Designing a minibinder against an Omp19 domain protein from Pararhodobacter

A tryptophan on a beta strand, with small alanines, a valine and several histidines nearby, marked the binding site on this alkaline proteinase inhibitor/outer membrane lipoprotein Omp19 domain-containing protein.

Target sequence, possibly a single domain: MRILALLLSLAAAPAWGQSLAASLSGDWQGEGQQVGGQVWDIVLHLHADGAVVDFPDIGCAAWWQFTDHRADQVTGIEHLAAGHDLCIDQSGIRLNTDAKGGLRVTWTDPAGAVIATAALDRR

Starting minibinder: QERVEVVRRGNIEVEYARNSRFGKVIAEILDNDEDPKALKFLEQVRQQPWLREYLEDEKGLPIRFSEQ

Computed backbone of the complex, before any changes:
């Protein structure tokens, strides 16, 4: 009898304390930039389990599914809700804070290369 | 005055305010009932209680899923 250890190794992260995503919950706005120079506004409603995202200048909207929670970083996937002919669906996203309590977002392609970044402040 | 509209597609029933940001997105998606992306988004909203609550409470987009 050799393997049920895989199920035990899925032990949840410690539940004590507020997750990074929960601590960042609320409304944010700021500017993002594509690799290649395009700049755009972003409006974000962040929740412990995900986010709702609006790109008003581009005309697309999305939501984020958070897939990994670390003390200093949240990782997820961006799912488009609208604007599939204008925006990339299924980008990876990473969330970090800066030293002033601002929010930094990084978008990645499937190979992990950075394709855009944004800096946001609370509204 | 803003109107709430009810649209049904399969086992999904959506009430929405047409002139809200996500209400316009929902209305456009549901008006194209051959687009599987429209039904995918509504199913994602059903599966994410926090997203449904946010859209219902903060964006004025009451979404109701019919039971079959």
């Amino acid at each position: 009898m050799r393997i049920l250890a895989l199920l035990l190794s899925l032990a949840a992260a410690p539940a004590w304390g507020q997750s990074l995503a929960a601590s960042l919950s609320g409304d944010w706005q700021g500017e993002g930039q594509q690799v290649g120079g395009q700049v755009w506004d972003i409006v974000l409603h962040l929740h412990a389990d995900g986010a709702v995202v609006d790109f008003p200048d581009i005309g697309c909207a999305a939501w984020w599914q958070f897939t990994d929670h670390r003390a200093d970083q949240v990782t997820g996937i961006e799912h488009l809700a609208a604007g599939h002919d204008l925006c990339i669906d299924q980008s990876g996203i990473r969330l970090n804070t800066d030293a002033k309590g601002g929010l930094r977002v990084t978008w990645t392609d499937p190979a992990g290369a950075v394709i855009a970044t944004a800096a946001l402040d609370r509204r | 005055q803003e109107r709430v509209e009810v649209v049904r597609r399969g086992n999904i029933e959506v009430e929405y305010a047409r002139n809200s940001r996500f209400g316009k997105v929902i209305a456009e998606i549901l008006d194209n009932d051959e687009d599987p992306k429209a039904l995918k988004f509504l199913e994602q909203v059903r599966q994410q209680p926090w997203l449904r609550e946010y859209l219902e409470d903060e964006k004025g987009l009451p979404i109701r899923f019919s039971e079959q």

All structures and binding outcomes here were predicted, and none was measured. The starting binder laid three helices against the site, with its Phe41, Gln44, Gln48, Trp50 and Leu51 around target Trp63. Each candidate was compared with the parent sequence, the best design up to that point. Substitutions always refer to the binder.

(1) The candidate p.Val25Gln + p.Gln44Leu altered helix 1, where Val25 lay against target Ala82, and helix 2, where Gln44 packed on and hydrogen-bonded to target Trp63. By the model, it was less likely to bind. No reliable complex emerged. A polar amide may have suited the alanine surface poorly, and leucine could not supply the hydrogen bond, but the two effects were inseparable.

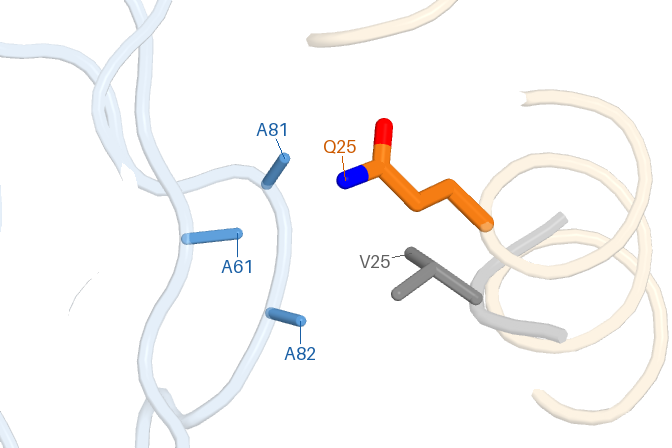
The p.Val25Gln substitution near target Ala61, Ala81 and Ala82, with the old side chain gray, the new one orange and target residues blue. These views use one predicted model apiece and draw its polar contacts as dashes; a bond that most other predictions lack is treated as absent in the text.

(2) In p.Gln44Thr + p.Trp50His, the same glutamine beside target Trp63 changed along with Trp50 of helix 3, which covered target His47, Asp49, Gly50, Ala51, Val52 and Trp63. The predicted chance of binding fell, and the binder's placement became uncertain. Both new side chains were smaller, and histidine probably could not cover the surface that the broad indole ring had.

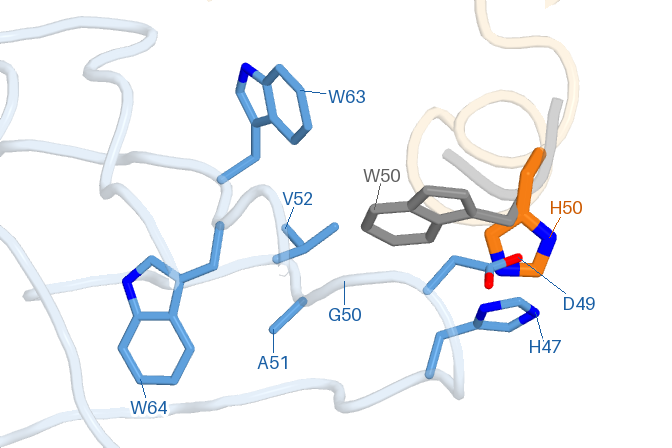
The p.Trp50His substitution, overlaid on the parent's pose, beside target His47, Asp49 to Val52 and Trp63.

(3) Next came p.Lys40Gln + p.Tyr54Val. Lys40 of helix 2 only grazed target Gln90, while Tyr54 of helix 3 rested on target His45 and Val52. The model judged this candidate more likely to bind, and it became the parent sequence. Gln40 made no lasting contact, whereas Val54 kept both partners and added His47. The binder shifted: its Arg21 traded a salt bridge with target Asp54 for one with Asp27, its Phe22 reached His45, and its Ile29 reached Ala81. The Val25 contact with Ala82 and the Gln44 hydrogen bond were lost. The compact valine plausibly allowed this new seating.

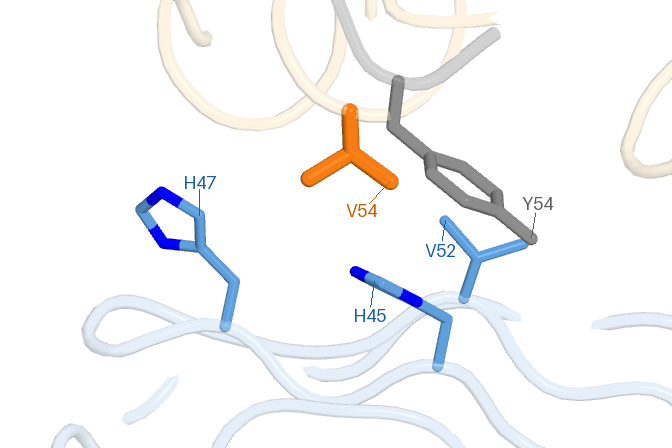
The p.Tyr54Val substitution with target His45, His47 and Val52.

(4) The pair p.Gln48Glu + p.Glu53Asn changed a loop residue lying on target Trp63 and a helix 3 residue that just brushed target His47. Binding became far less likely in the model, which found no dependable pose. Glutamate closely matches glutamine in shape, so a negative charge beside the indole, and not far from target Asp49, was a reasonable suspect. Asn53 could also have contributed.

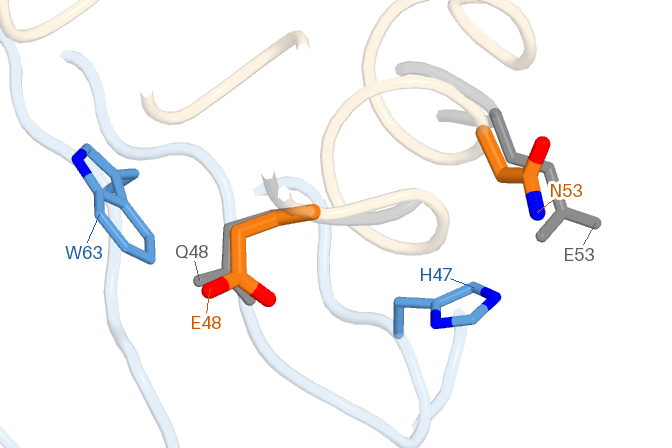
The p.Gln48Glu + p.Glu53Asn substitutions with target His47 and Trp63.

(5) With p.Phe22Val + p.Trp50Asn, two aromatic residues were replaced: Phe22 of helix 1, against target His45, and Trp50, spanning the patch from target His47 to Trp63. This candidate was less likely to bind, by the model, and could not be positioned with confidence. Removing both rings probably left too little nonpolar surface to bury.

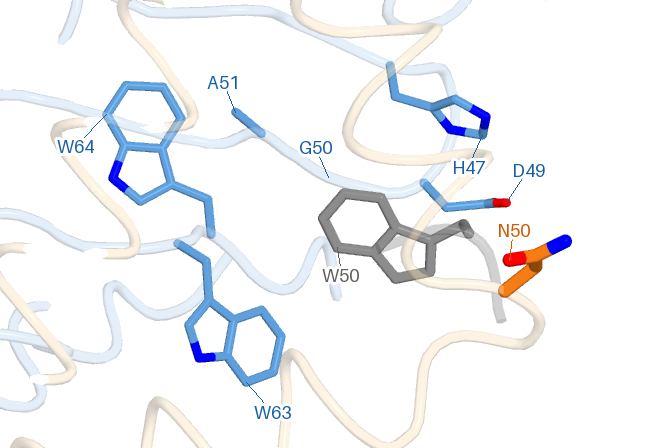
The p.Trp50Asn substitution, overlaid on the parent's pose, near target His47, Asp49 to Ala51 and Trp63.

(6) Before p.Val25Ile + p.Leu55Tyr, Val25 made only glancing contact with target Val52, Asp54 and Ala61, and Leu55 of helix 3 lay on target Val52. The modelled likelihood of binding was essentially unchanged, so the parent sequence stayed. The longer Ile25 packed on Asp54 and Ala61, Tyr55 kept Val52, and binder Glu28 reached Ala82. Both positions apparently had room for more bulk, although the added contacts brought no net gain.

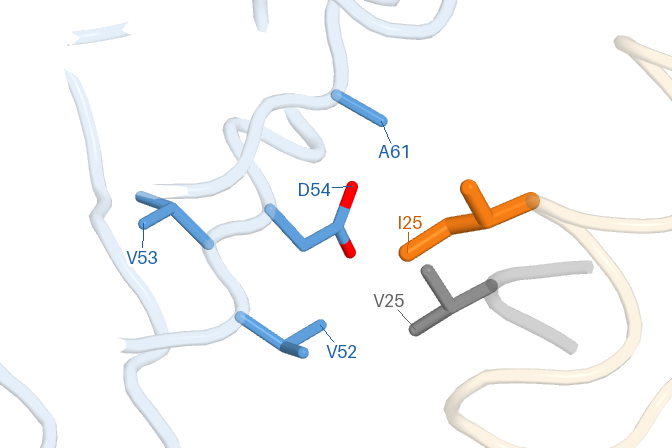
The p.Val25Ile substitution among target Val52, Val53, Asp54 and Ala61.

(7) The candidate p.Lys37Leu + p.Leu51Ala replaced a helix 2 lysine lying along target His84 and a helix 3 leucine pressed against target Trp63. The model rated it far less likely to bind and gave it no trustworthy pose. Alanine probably left a gap beside the tryptophan, while branched leucine may have fitted the histidine less well than a flexible lysine chain.

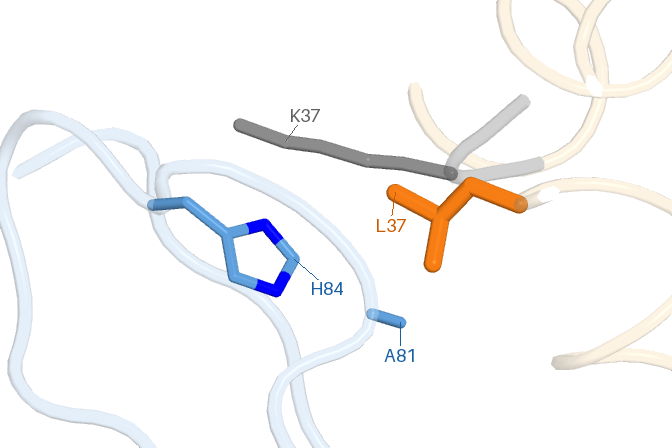
The p.Lys37Leu substitution near target Ala81 and His84.

(8) In p.Glu28Lys + p.Leu55Val, a helix 1 glutamate close to the like-charged target Asp54 was reversed in charge, and the leucine on target Val52 was shortened. By the model, binding was about as likely as before, and neither substitution was kept. In a shifted pose, Lys28 packed on target His79 and Ala81 and hydrogen-bonded to the Leu80 backbone. Val55 had no stable partner, and binder Gln48, Trp50 and Val54 lost Trp63, Ala51 and His45, respectively. Gains on one side seemed to offset losses on the other.

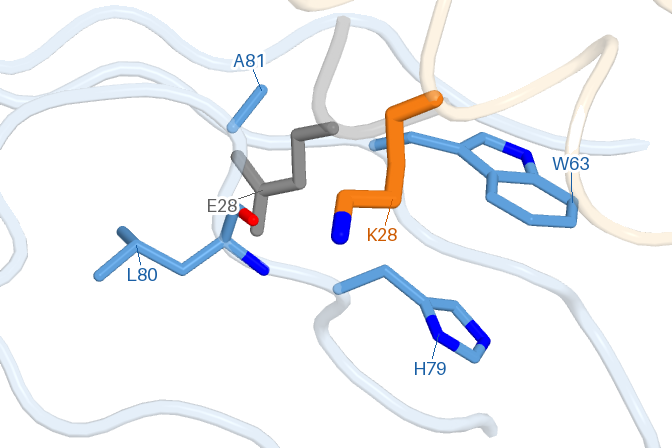
The p.Glu28Lys substitution, with the parent overlaid on the new pose, near target Trp63, His79, Leu80 and Ala81.

(9) The substitutions p.Asn11Gly + p.Asp35Tyr fell in a loop and in helix 2, at residues with no persistent target contact. This candidate was far more likely to bind, by the model, and became the parent sequence. Neither new residue held a contact either. Elsewhere, binder Arg21 gained packing and a hydrogen bond with target His45 as Phe22 and Val54 left that histidine, and binder Glu34 reached Ala82. Direct contacts did not explain the gain. An effect on the binder's own conformation was possible, since glycine accommodates tight turns.

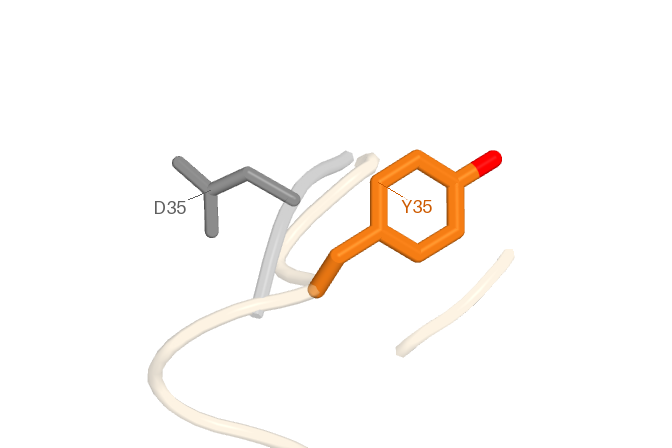
The p.Asp35Tyr substitution, with no target residue near enough to be drawn.

(10) Then p.Arg21Glu + p.Gln48Leu altered the helix 1 arginine that engaged target Asp27 and His45, together with the glutamine on target Trp63. The predicted likelihood of binding dropped steeply. Leu48 still touched Trp63, but Glu21 paired with target Arg123 instead, and binder Glu34 lost its packing on Ala82 and its hydrogen bonds to the Gly83 and His84 backbone. The new salt bridge was probably a poor substitute for the arginine's interactions, though leucine may have shared the cost.

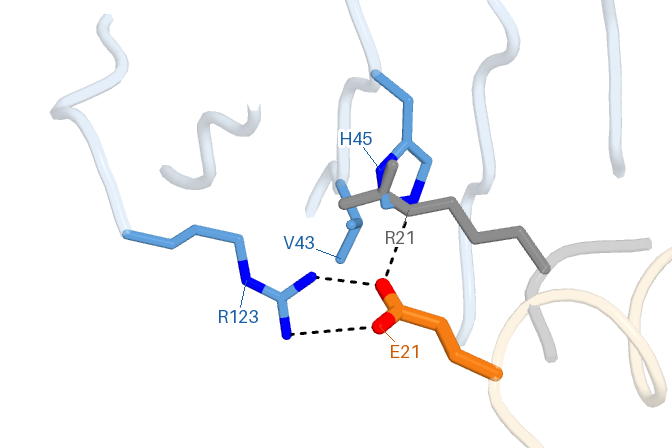
The p.Arg21Glu substitution, with the parent overlaid on the new pose, near target Val43, His45 and Arg123.

(11) The candidate p.Gln44Phe + p.Leu55Tyr put aromatic rings where glutamine had met target Trp63 and leucine had met target Val52. It was much less likely to bind in the model, and no convincing complex formed. Tyr55 had been tolerated in candidate 6, albeit in an earlier parent sequence, so suspicion fell mainly on Phe44, which may have crowded the tryptophan.

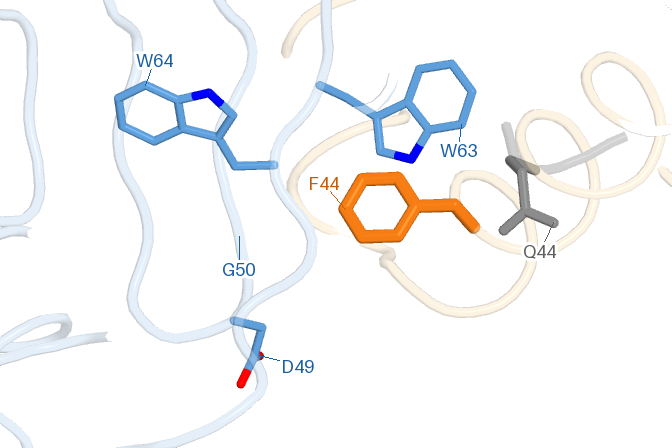
The p.Gln44Phe substitution near target Asp49, Gly50, Trp63 and Trp64.

(12) In p.Glu34Met + p.Leu55Gln, the leucine on target Val52 changed along with a loop glutamate. Glu34 packed on target Ala82 and His84 and hydrogen-bonded to His84 and to the backbone of Gly83 and His84. The model made binding far less likely and left the pose unresolved. Methionine could not reproduce the carboxylate's hydrogen bonds, a plausible cause, and polar Gln55 may also have been a poor neighbor for valine.

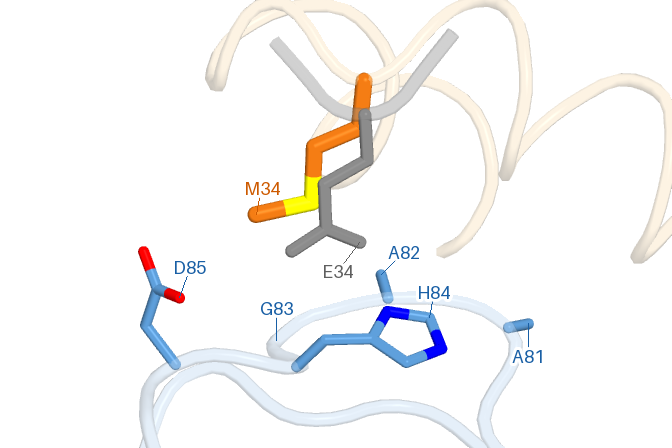
The p.Glu34Met substitution, overlaid on the parent's pose, beside the target segment Ala81 to Asp85.

(13) The combination p.Gln48Leu + p.Trp50Asn changed two residues touching target Trp63, the second of which also covered target His47 and Asp49 to Ala51. Its modelled prospects of binding were far poorer, with no credible placement. Each substitution had appeared in another weaker candidate, so neither could be singled out. Still, a small amide seemed unlikely to replace the indole's wide packing surface.

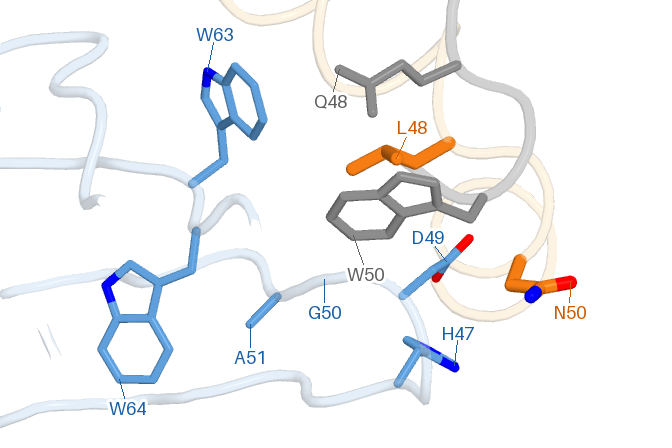
The p.Gln48Leu + p.Trp50Asn substitutions near target His47, Asp49 to Ala51 and Trp63.

(14) Before p.Glu28Asp + p.Leu51Gln, Glu28 lay against target Gly59 and Ala82, and Leu51 against target Trp63. The model found the candidate far less likely to bind and settled on no clear pose. Aspartate shortened the reach of position 28, but that position had accepted lysine. As in candidate 7, loss of the nonpolar leucine beside Trp63 was the more plausible cause.

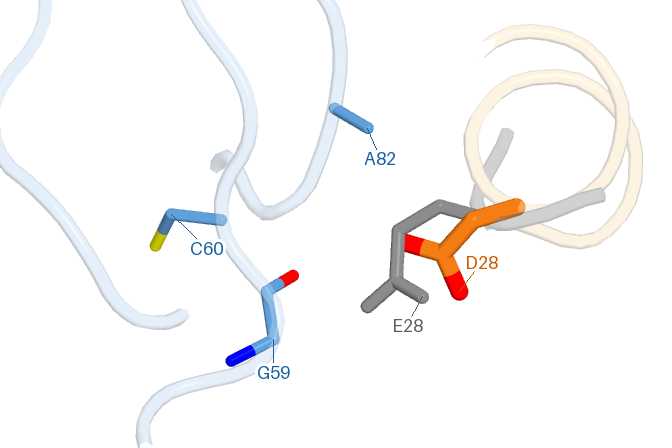
The p.Glu28Asp substitution, overlaid on the parent's pose, near target Gly59, Cys60 and Ala82.

(15) The candidate p.Val25Ile + p.Gln48Lys changed residues resting on target Ala61 and Trp63, respectively. It was more likely to bind, by the model, and became the parent sequence. Both contacts persisted, while binder Glu28 left target Gly59, so the contacts alone gave little explanation. Ile25 had brought no evident gain in candidate 6, which tentatively pointed to Lys48. Lysine can lay its chain and positive charge against an indole, consistent with the opposite result when glutamate was there.

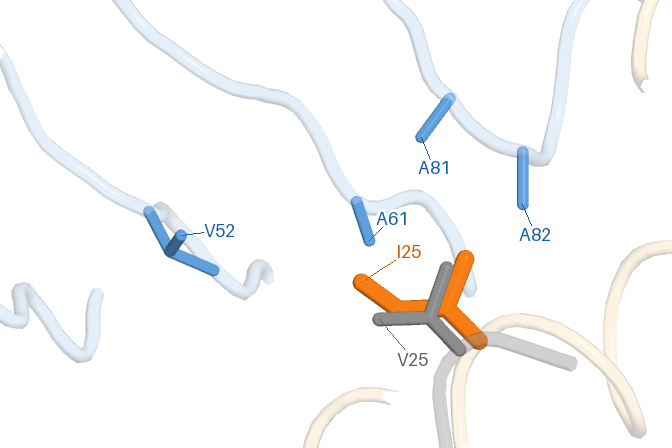
The p.Val25Ile substitution among target Val52, Ala61, Ala81 and Ala82.

(16) With p.Val54Tyr + p.Glu67Asp, tyrosine returned in place of the valine on target His47 and Val52, and a strand 3 residue without regular target contact was shortened. The predicted chance of binding declined. The binder moved, placing Tyr54 on target Val52 and Ala81, Ile25 on Ala81, Gln44 on Gln65 and Lys48 on Asp49, while Asp67 remained unengaged. Binder Arg21 lost both Asp27 and His45, suggesting that the large ring disturbed the seating it needed.

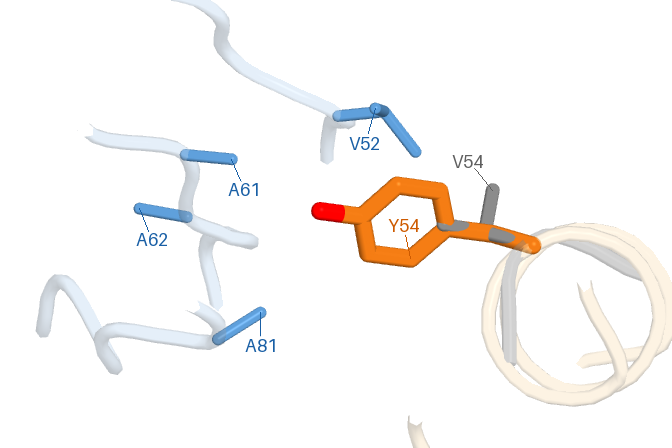
The p.Val54Tyr substitution, with the parent overlaid on the new pose, near target Val52, Ala61, Ala62 and Ala81.

(17) In p.Lys37Ser + p.Val54Tyr, the lysine along target His84 changed together with the valine on target His47 and Val52. Binding was far less likely, by the model. Ser37 hydrogen-bonded to His84, and Tyr54 packed on His45 and Val52. In the shifted pose, binder Trp50 gained His45 and a hydrogen bond to Asp49, but Arg21 again left Asp27 and His45, returning to target Asp54. This repetition implicated Tyr54, and losing the lysine's packing may have deepened the decline.

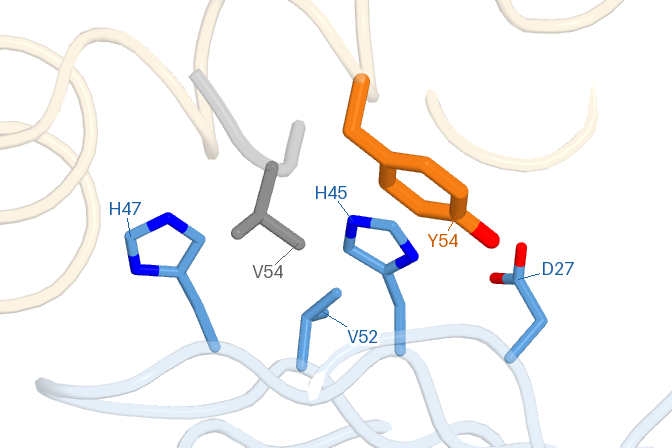
The p.Val54Tyr substitution with target Asp27, His45, His47 and Val52.

The best design was candidate 15, carrying p.Asn11Gly + p.Val25Ile + p.Asp35Tyr + p.Lys40Gln + p.Gln48Lys + p.Tyr54Val. By the model, it was far more likely to bind than the starting design, and its interface was confidently predicted.

Final sequence: QERVEVVRRGGIEVEYARNSRFGKIIAEILDNDEYPKALQFLEQVRQKPWLREVLEDEKGLPIRFSEQ

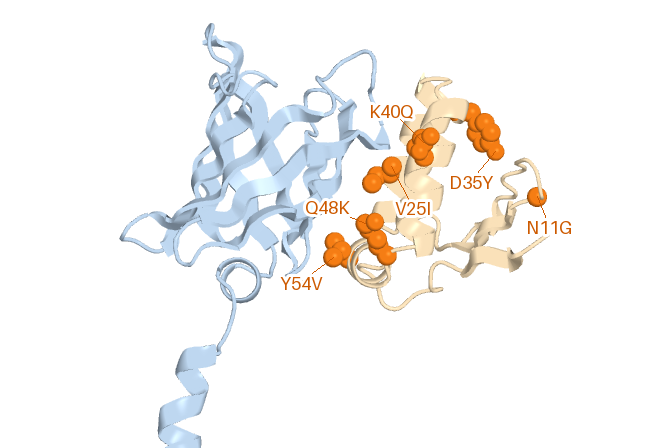
The final complex, with the target pale blue, the binder pale orange and side chains differing from the start as orange spheres.

Because substitutions came in pairs, preferences at single positions remained inferences. The predictions favored enclosing target Trp63 with a broad aromatic at binder position 50, nonpolar Phe41 and Leu51, glutamine at 44 and lysine at 48. Compact nonpolar residues suited the neighboring surface: Val54 on target His47 and Val52, and Ile25 and Ile29 on the target's alanines. Polar contacts held the edges, with binder Arg21 engaging target Asp27 and His45, and binder Glu34 and Lys37 meeting the His84 loop. Positions 28 and 55 tolerated some variation, and Gly11 and Tyr35 were favored together despite making no steady contact. The predictions argued against shrinking Trp50 or Leu51, replacing Gln44 or Lys37, placing negative charge at 21 or 48, removing the carboxylate at 34, and putting a bulky ring at 54.